The target was a DUF2283 domain-containing protein from Cyanobacteriota.

Target sequence: MNIEYDSDVDALYLRLAEGDIVESDSIEPDVIYDYDADERVVGVELLRVSTNLPKLAIRAFPFRSLEQQVEFMHFLEAIADTDLQAKLAFARQILQNQQSLLQSA

Starting minibinder: SAEERKQAALKALREALRDFKQDSRREVARMKRDPDVTKEDIIAFKYAHIDGVREFILAFEAVLRQ

The two are predicted to dock like this:
């Protein structure tokens, strides 16, 4: 997954997969999905990331794998303040433990 | 019908938003290559882009409330 953060304007782009973007849609305030010709989400654009960061930490996005979700959580931890970093690190550990349990079953 | 017009409006907004984002990305790339363009000029353009995206969000919400 490719993550591009524009700190100048507090906008984040998640490139979930390769492909040409043929349509974009605002699914809610500050969240835009980019779609390919097969109506699959290939990109997610997030606005006002610092303001929305606590909500983004618990928001479900159409990640292609748990690895993408964990990578996103790591990125949010890197830009968060100390208190939110602790909460995000805990959430990431839970997700990684769940992934490990599913793989061993 | 009213529903057909609503769906056509939403489709047009989605396509316009895609084009707006693509055009903005191309313009930023052009500005970065231009030695006469300052960092402050690029930042101002990026804020204008964000304002434009928010106008599309408001337009989507207005159509959805019809």
């Amino acid at each position: 997954m490719n993550i591009e953060y524009d700190s100048d304007v507090d906008a984040l782009y998640l490139r979930l997969a390769e492909g040409d973007i043929v349509e974009s849609d605002s699914i809610e305030p500050d969240v835009i999905y980019d779609y390919d010709a097969d109506e699959r989400v290939v990109g997610v654009e997030l606005l006002r990331v610092s303001t929305n960061l606590p909500k983004l930490a618990i928001r479900a996005f159409p990640f292609r794998s748990l690895e993408q979700q964990v990578e996103f959580m790591h990125f949010l931890e890197a830009i968060a303040d100390t208190d939110l970093q602790a909460k995000l690190a805990f959430a990431r550990q839970i997700l990684q433990n769940q992934q490990s349990l599913l793989q061993s079953a | 019908s009213a529903e057909e017009r609503k769906q056509a409006a939403l489709k047009a907004l989605r396509e316009a938003l895609r084009d707006f984002k693509q055009d903005s990305r191309r313009e930023v790339a052009r500005m970065k290559r231009d030695p006469d363009v300052t960092k402050e000029d690029i930042i101002a353009f990026k804020y204008a882009h964000i304002d434009g995206v928010r106008e599309f969000i408001l337009a989507f919400e207005a159509v959805l409330r019809q």

All structures here, and all verdicts on whether a mutation helped, hurt or left binding alone, were computed rather than measured.

The first candidate, L64R, greatly improved predicted binding and became the incumbent. Leu64, near the end of the binder's second helix, had made no lasting contact. Arginine formed a salt bridge with target Asp25 and a hydrogen bond to the backbone of target Ser26, which presumably outweighed the loss of packing between binder Val53 and target Ile32.

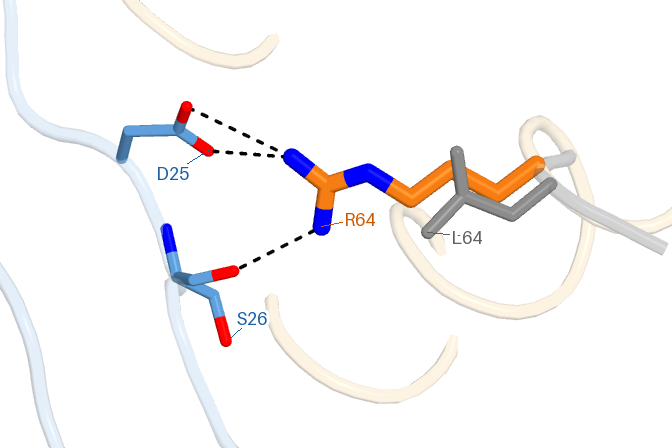
L64R beside target Asp25 and Ser26, with the old side chain in gray, the new one in orange and target residues in blue. In every panel, a dashed line is a polar contact in that particular model; only those that persist from model to model count as bonds in the text.

I57W, also in helix 2, sharply reduced predicted binding and was dropped. Binder Ile57 had rested against target Pro29, whereas the tryptophan variant could not be placed reliably on the target. The large ring may not have fitted against that loop.

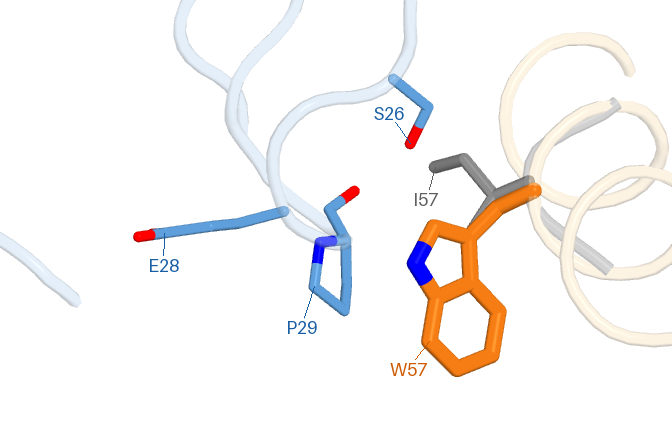
I57W overlaid on the earlier design's pose, near target Ser26, Glu28 and Pro29.

With K39Y, predicted binding was stronger, and the mutation was kept. Lys39 in binder helix 2 had only grazed target Asp8, while tyrosine hydrogen-bonded to it. A hydroxyl on a rigid ring probably met this carboxylate more consistently than a flexible lysine could. Binder Arg18 also shifted its hydrogen bond along the target backbone from Val22 to Ile21.

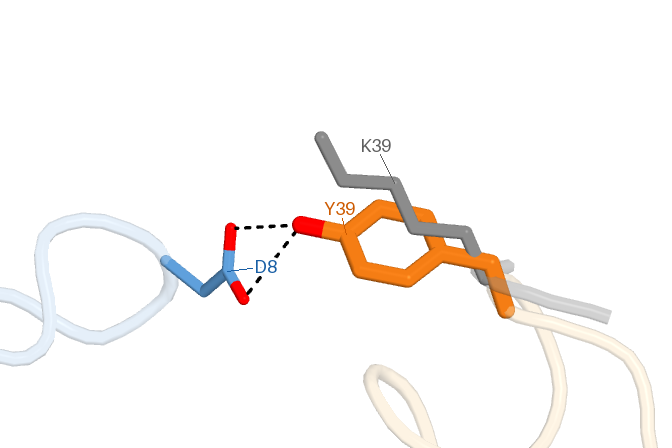
K39Y next to target Asp8.

I57W was tried again on the new incumbent, and this candidate was expected to be a far weaker binder. Replacing the isoleucine that lay against target Pro29 again left no trustworthy model of the complex, so binder Ile57 stayed.

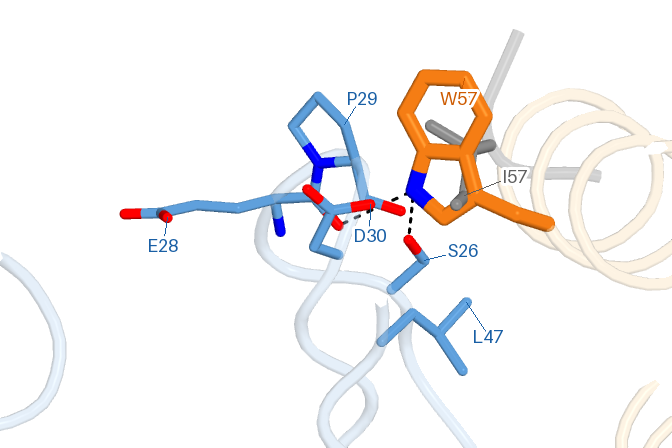
I57W among target Ser26, Glu28, Pro29, Asp30 and Leu47.

R64P made predicted binding much weaker and was rejected. Proline cannot reproduce the arginine's bonds to target Asp25 and Ser26, and it tends to disrupt helices. Either could have mattered, but there was no reliable pose to inspect.

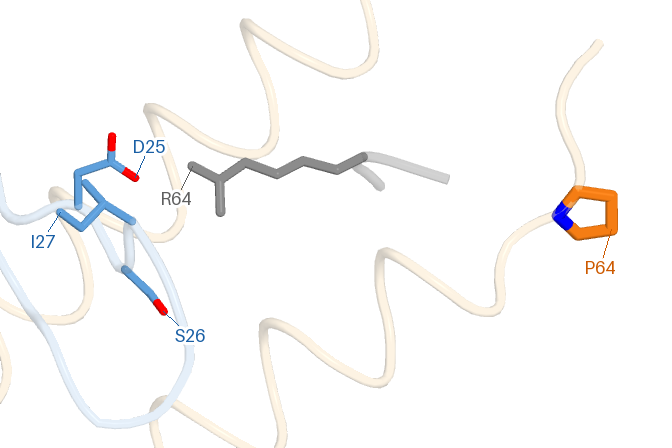
R64P overlaid on the earlier design's pose, by target Asp25, Ser26 and Ile27.

R14N+Y39G greatly reduced predicted binding, and neither mutation was kept. In binder helix 1, Asn14 retained the main-chain hydrogen bond with target Ser24 but lacked the arginine's salt bridge to target Glu23. Binder Gly39 gave up the bond to target Asp8. Both losses were plausible causes, and their shares could not be separated.

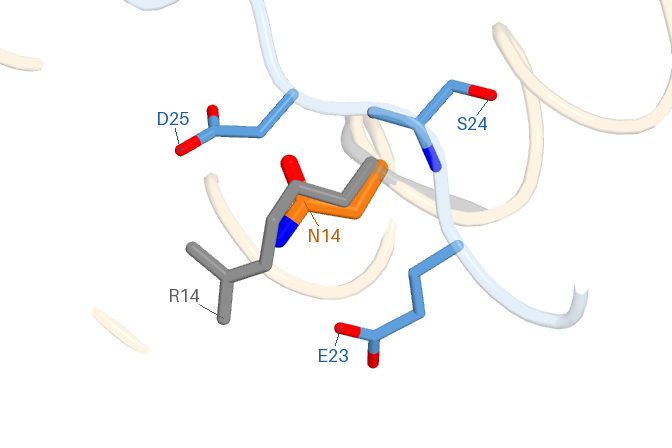
R14N alongside target Glu23, Ser24 and Asp25.

Predicted binding was far weaker with Y39N, so the tyrosine remained. Asparagine may have been too short to reach target Asp8. That would not fully explain why no dependable pose emerged, since the earlier lysine had hardly engaged that residue either.

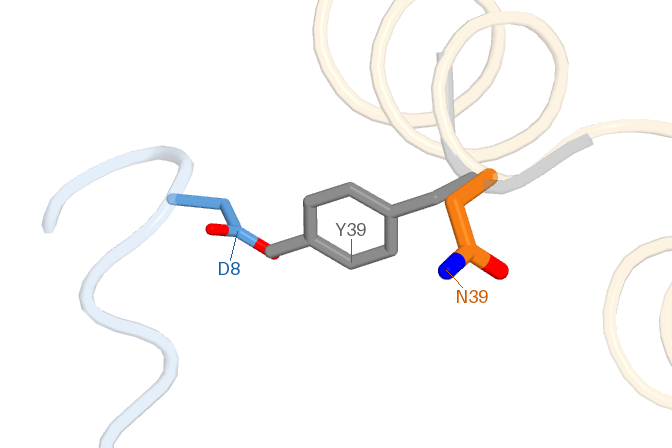
Y39N overlaid on the earlier design's pose, near target Asp8.

H49Y left predicted binding essentially unchanged, and the incumbent stood. His49 in binder helix 2 had only brushed target Glu45, while tyrosine lay against it and donated a hydrogen bond. Binder Lys21 also gained contact with target Ile32. Why these additions brought no clear benefit was not apparent.

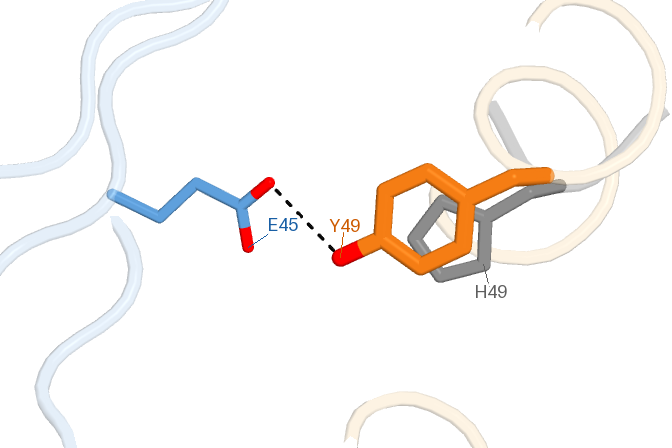
H49Y beside target Glu45.

The F60Q candidate was expected to be a much weaker binder and was set aside. Phe60 in binder helix 2 had covered target Asp25 and Ser26. Glutamine hydrogen-bonded to the Ser26 backbone instead, and binder Leu17 and Ile57 lost their contacts with target Ile32 and Pro29, respectively. A polar bond was apparently a poor trade for nonpolar packing.

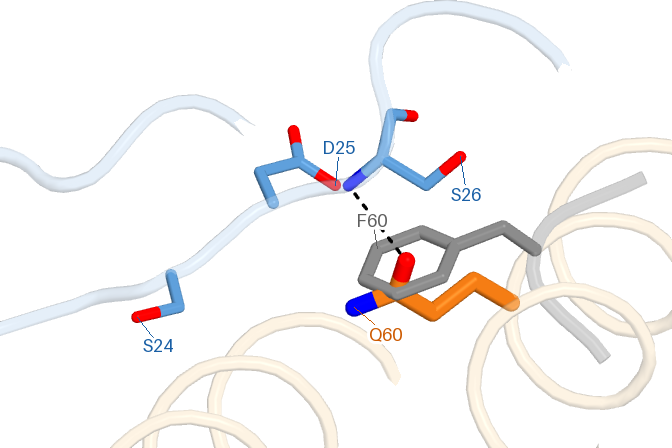
F60Q with target Ser24, Asp25 and Ser26.

R25D+R54K sharply reduced predicted binding and was discarded. Arg25 in binder helix 1 had scarcely reached target Ile21, while Arg54 in helix 2 had formed a salt bridge with target Asp30. The variant had no credible pose. Adding negative charge against so acidic a site may have hurt, as may the shorter lysine, but neither mutation was tested alone.

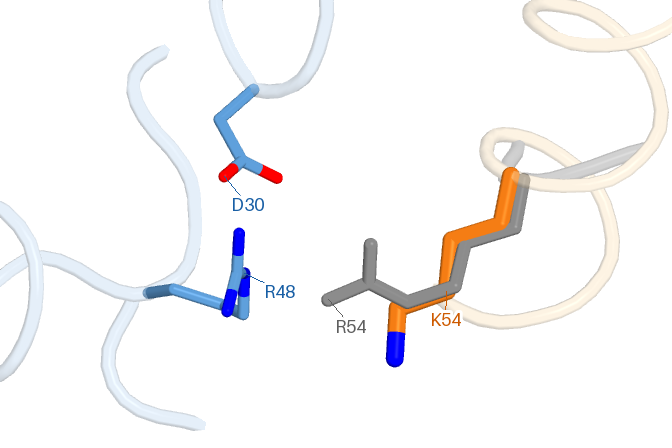
R54K overlaid on the earlier design's pose, near target Asp30 and Arg48.

E15I+H49Y improved predicted binding, and both mutations entered the incumbent. Glu15 in binder helix 1 had sat close to the likewise negative target Glu23. Isoleucine removed that charge while only skimming target Val22 and Glu23, and binder Lys11 gained contact with Glu23. Binder Tyr49 again bonded to target Glu45. Because H49Y alone had been neutral, relief of repulsion was the likely source of the gain, though the two mutations may have cooperated.

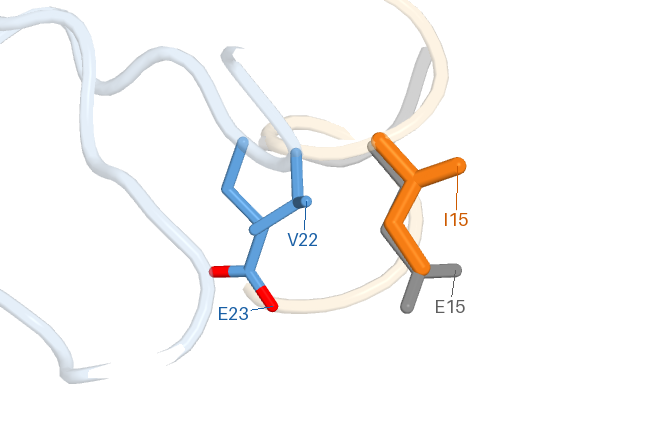
E15I near target Val22 and Glu23.

I50T gave weaker predicted binding and was not retained. Both side chains at this helix 2 position contacted target Val9, so no lost partner explained the result. The smaller, more polar threonine was probably a poorer match for a nonpolar neighbor.

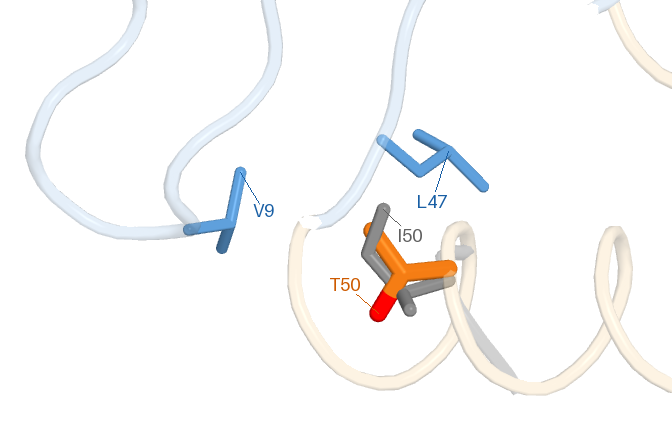
I50T with target Val9 and Leu47.

After F60L, predicted binding was about the same, and the incumbent kept its phenylalanine. Leucine made only slight contact with target Asp25 and Ser26, but binder Val53 and Ile57 picked up packing on target Ile32 and Ser26, respectively. Set beside F60Q, this suggested that nonpolar character mattered more here than an aromatic ring.

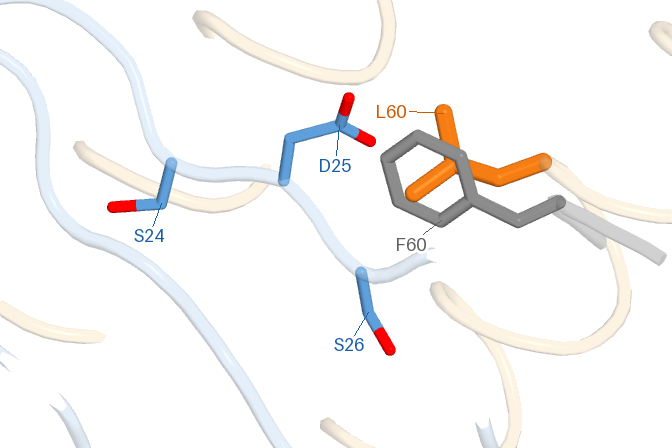
F60L beside target Ser24, Asp25 and Ser26.

Y39H+Y49Q was expected to be a far weaker binder, so both tyrosines stayed. The binder's hydrogen bonds to target Asp8 and Glu45 disappeared, with His39 hardly reaching Asp8 and Gln49 finding no stable partner. The replacements probably lacked tyrosine's reach, although neither could be blamed individually.

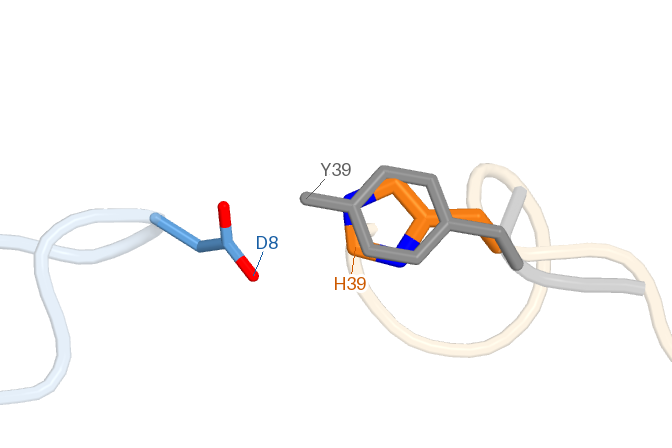
Y39H next to target Asp8.

R18L greatly reduced predicted binding and was dropped. Leucine at this helix 1 position still lay along target Ile21, Val22 and Glu23, but it could not donate arginine's hydrogen bond to the Ile21 backbone. That bond, and a positive charge near Glu23, seemed to supply something that packing could not.

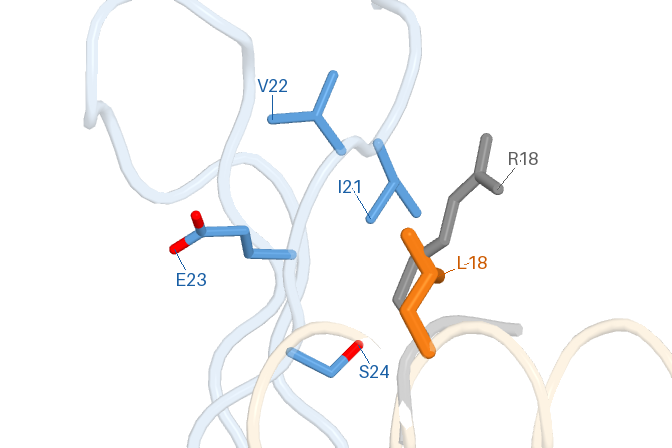
R18L along target Ile21, Val22, Glu23 and Ser24.

With R18M+R54D, predicted binding was much weaker, and the incumbent held. No convincing pose was found. Methionine lacks the donor that binder Arg18 had offered the target backbone, and aspartate would put a negative charge where binder Arg54 had paired with target Asp30. Either or both could have been responsible.

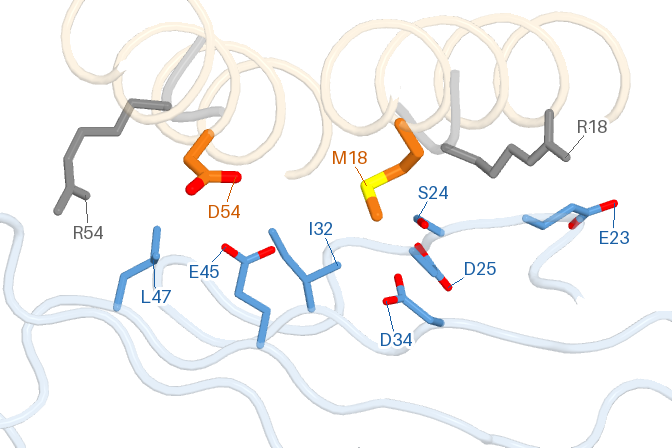
R18M+R54D overlaid on the earlier design's pose, with target residues including Glu23, Asp25, Ile32 and Glu45.

R18I made predicted binding far weaker and was rejected. Isoleucine touched target Ile21 and Glu23 but lost the hydrogen bond to the backbone, and binder Lys21 no longer packed against target Ser24 and Ile32. As with leucine, a nonpolar side chain appeared unable to stand in for this arginine.

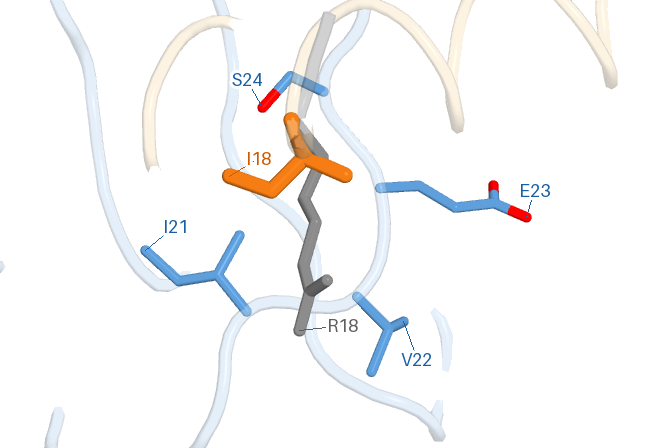
R18I along target Ile21, Val22, Glu23 and Ser24.

L13Y reduced predicted binding and was not carried forward. Leu13 in binder helix 1 had just grazed target Ser24, and tyrosine made no persistent contact. So small a change at the interface did not account for the result.

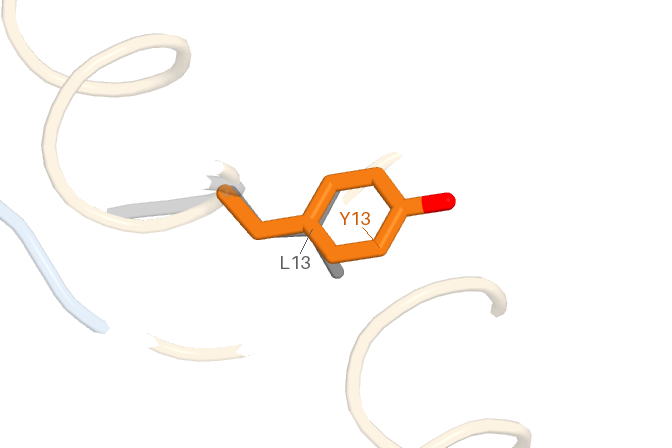
L13Y, with no target residue close enough to be drawn.

R54Y left predicted binding roughly unchanged, so the arginine stayed. Binder Arg54 had paired with target Asp30 while sitting near the positive target Arg48. Tyrosine hydrogen-bonded to both and leaned on target Leu47. The new contacts and the relief of repulsion may have balanced the lost salt bridge.

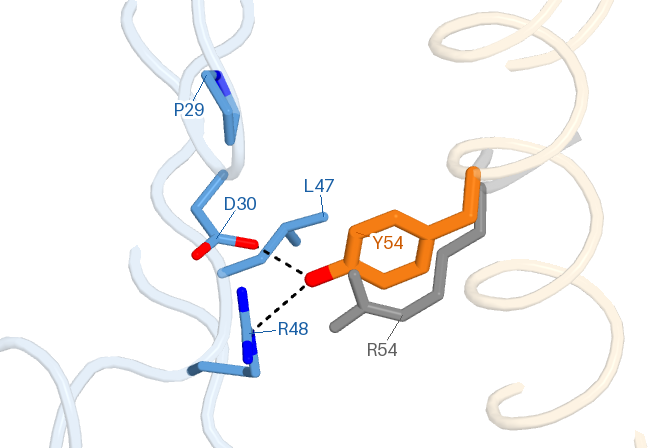
R54Y among target Pro29, Asp30, Leu47 and Arg48.

The best design overall carried E15I+K39Y+H49Y+L64R. It had a confidently modelled interface and was expected to be a far stronger binder than the start.

Final sequence: SAEERKQAALKALRIALRDFKQDSRREVARMKRDPDVTYEDIIAFKYAYIDGVREFILAFEAVRRQ

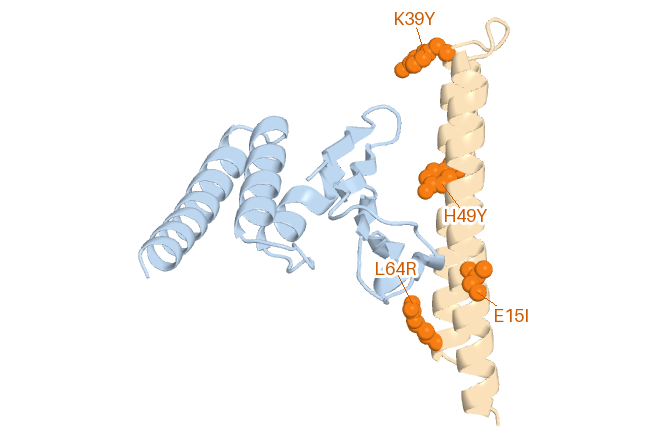
The final complex, with the target in pale blue, the binder in pale orange and side chains that differ from the start as orange spheres.

The predictions favored a binder that met this acidic target with positive charges and long hydrogen-bond donors. The best support was for binder Arg18 at the target's Ile21 backbone, Arg64 at its Asp25 and Ser26, and Tyr39 at its Asp8. The final model also paired binder Lys11 and Arg14 with target Glu23, Lys21 with target Asp34 and Glu45, and Lys46 with target Asp6 and Asp8, though none of these was mutated alone.

Between the polar contacts, the predictions favored nonpolar side chains of suitable size: binder Ile50 on target Val9, Ile57 on target Pro29, and phenylalanine or leucine at binder position 60. Position 54 accepted arginine or tyrosine, and position 15 did better as isoleucine than as glutamate alongside Tyr49. The changes to avoid in the binder were tryptophan at 57, proline at 64, aliphatic residues at 18, short side chains at 39, tyrosine at 13, and polar replacements such as threonine at 50 or glutamine at 60.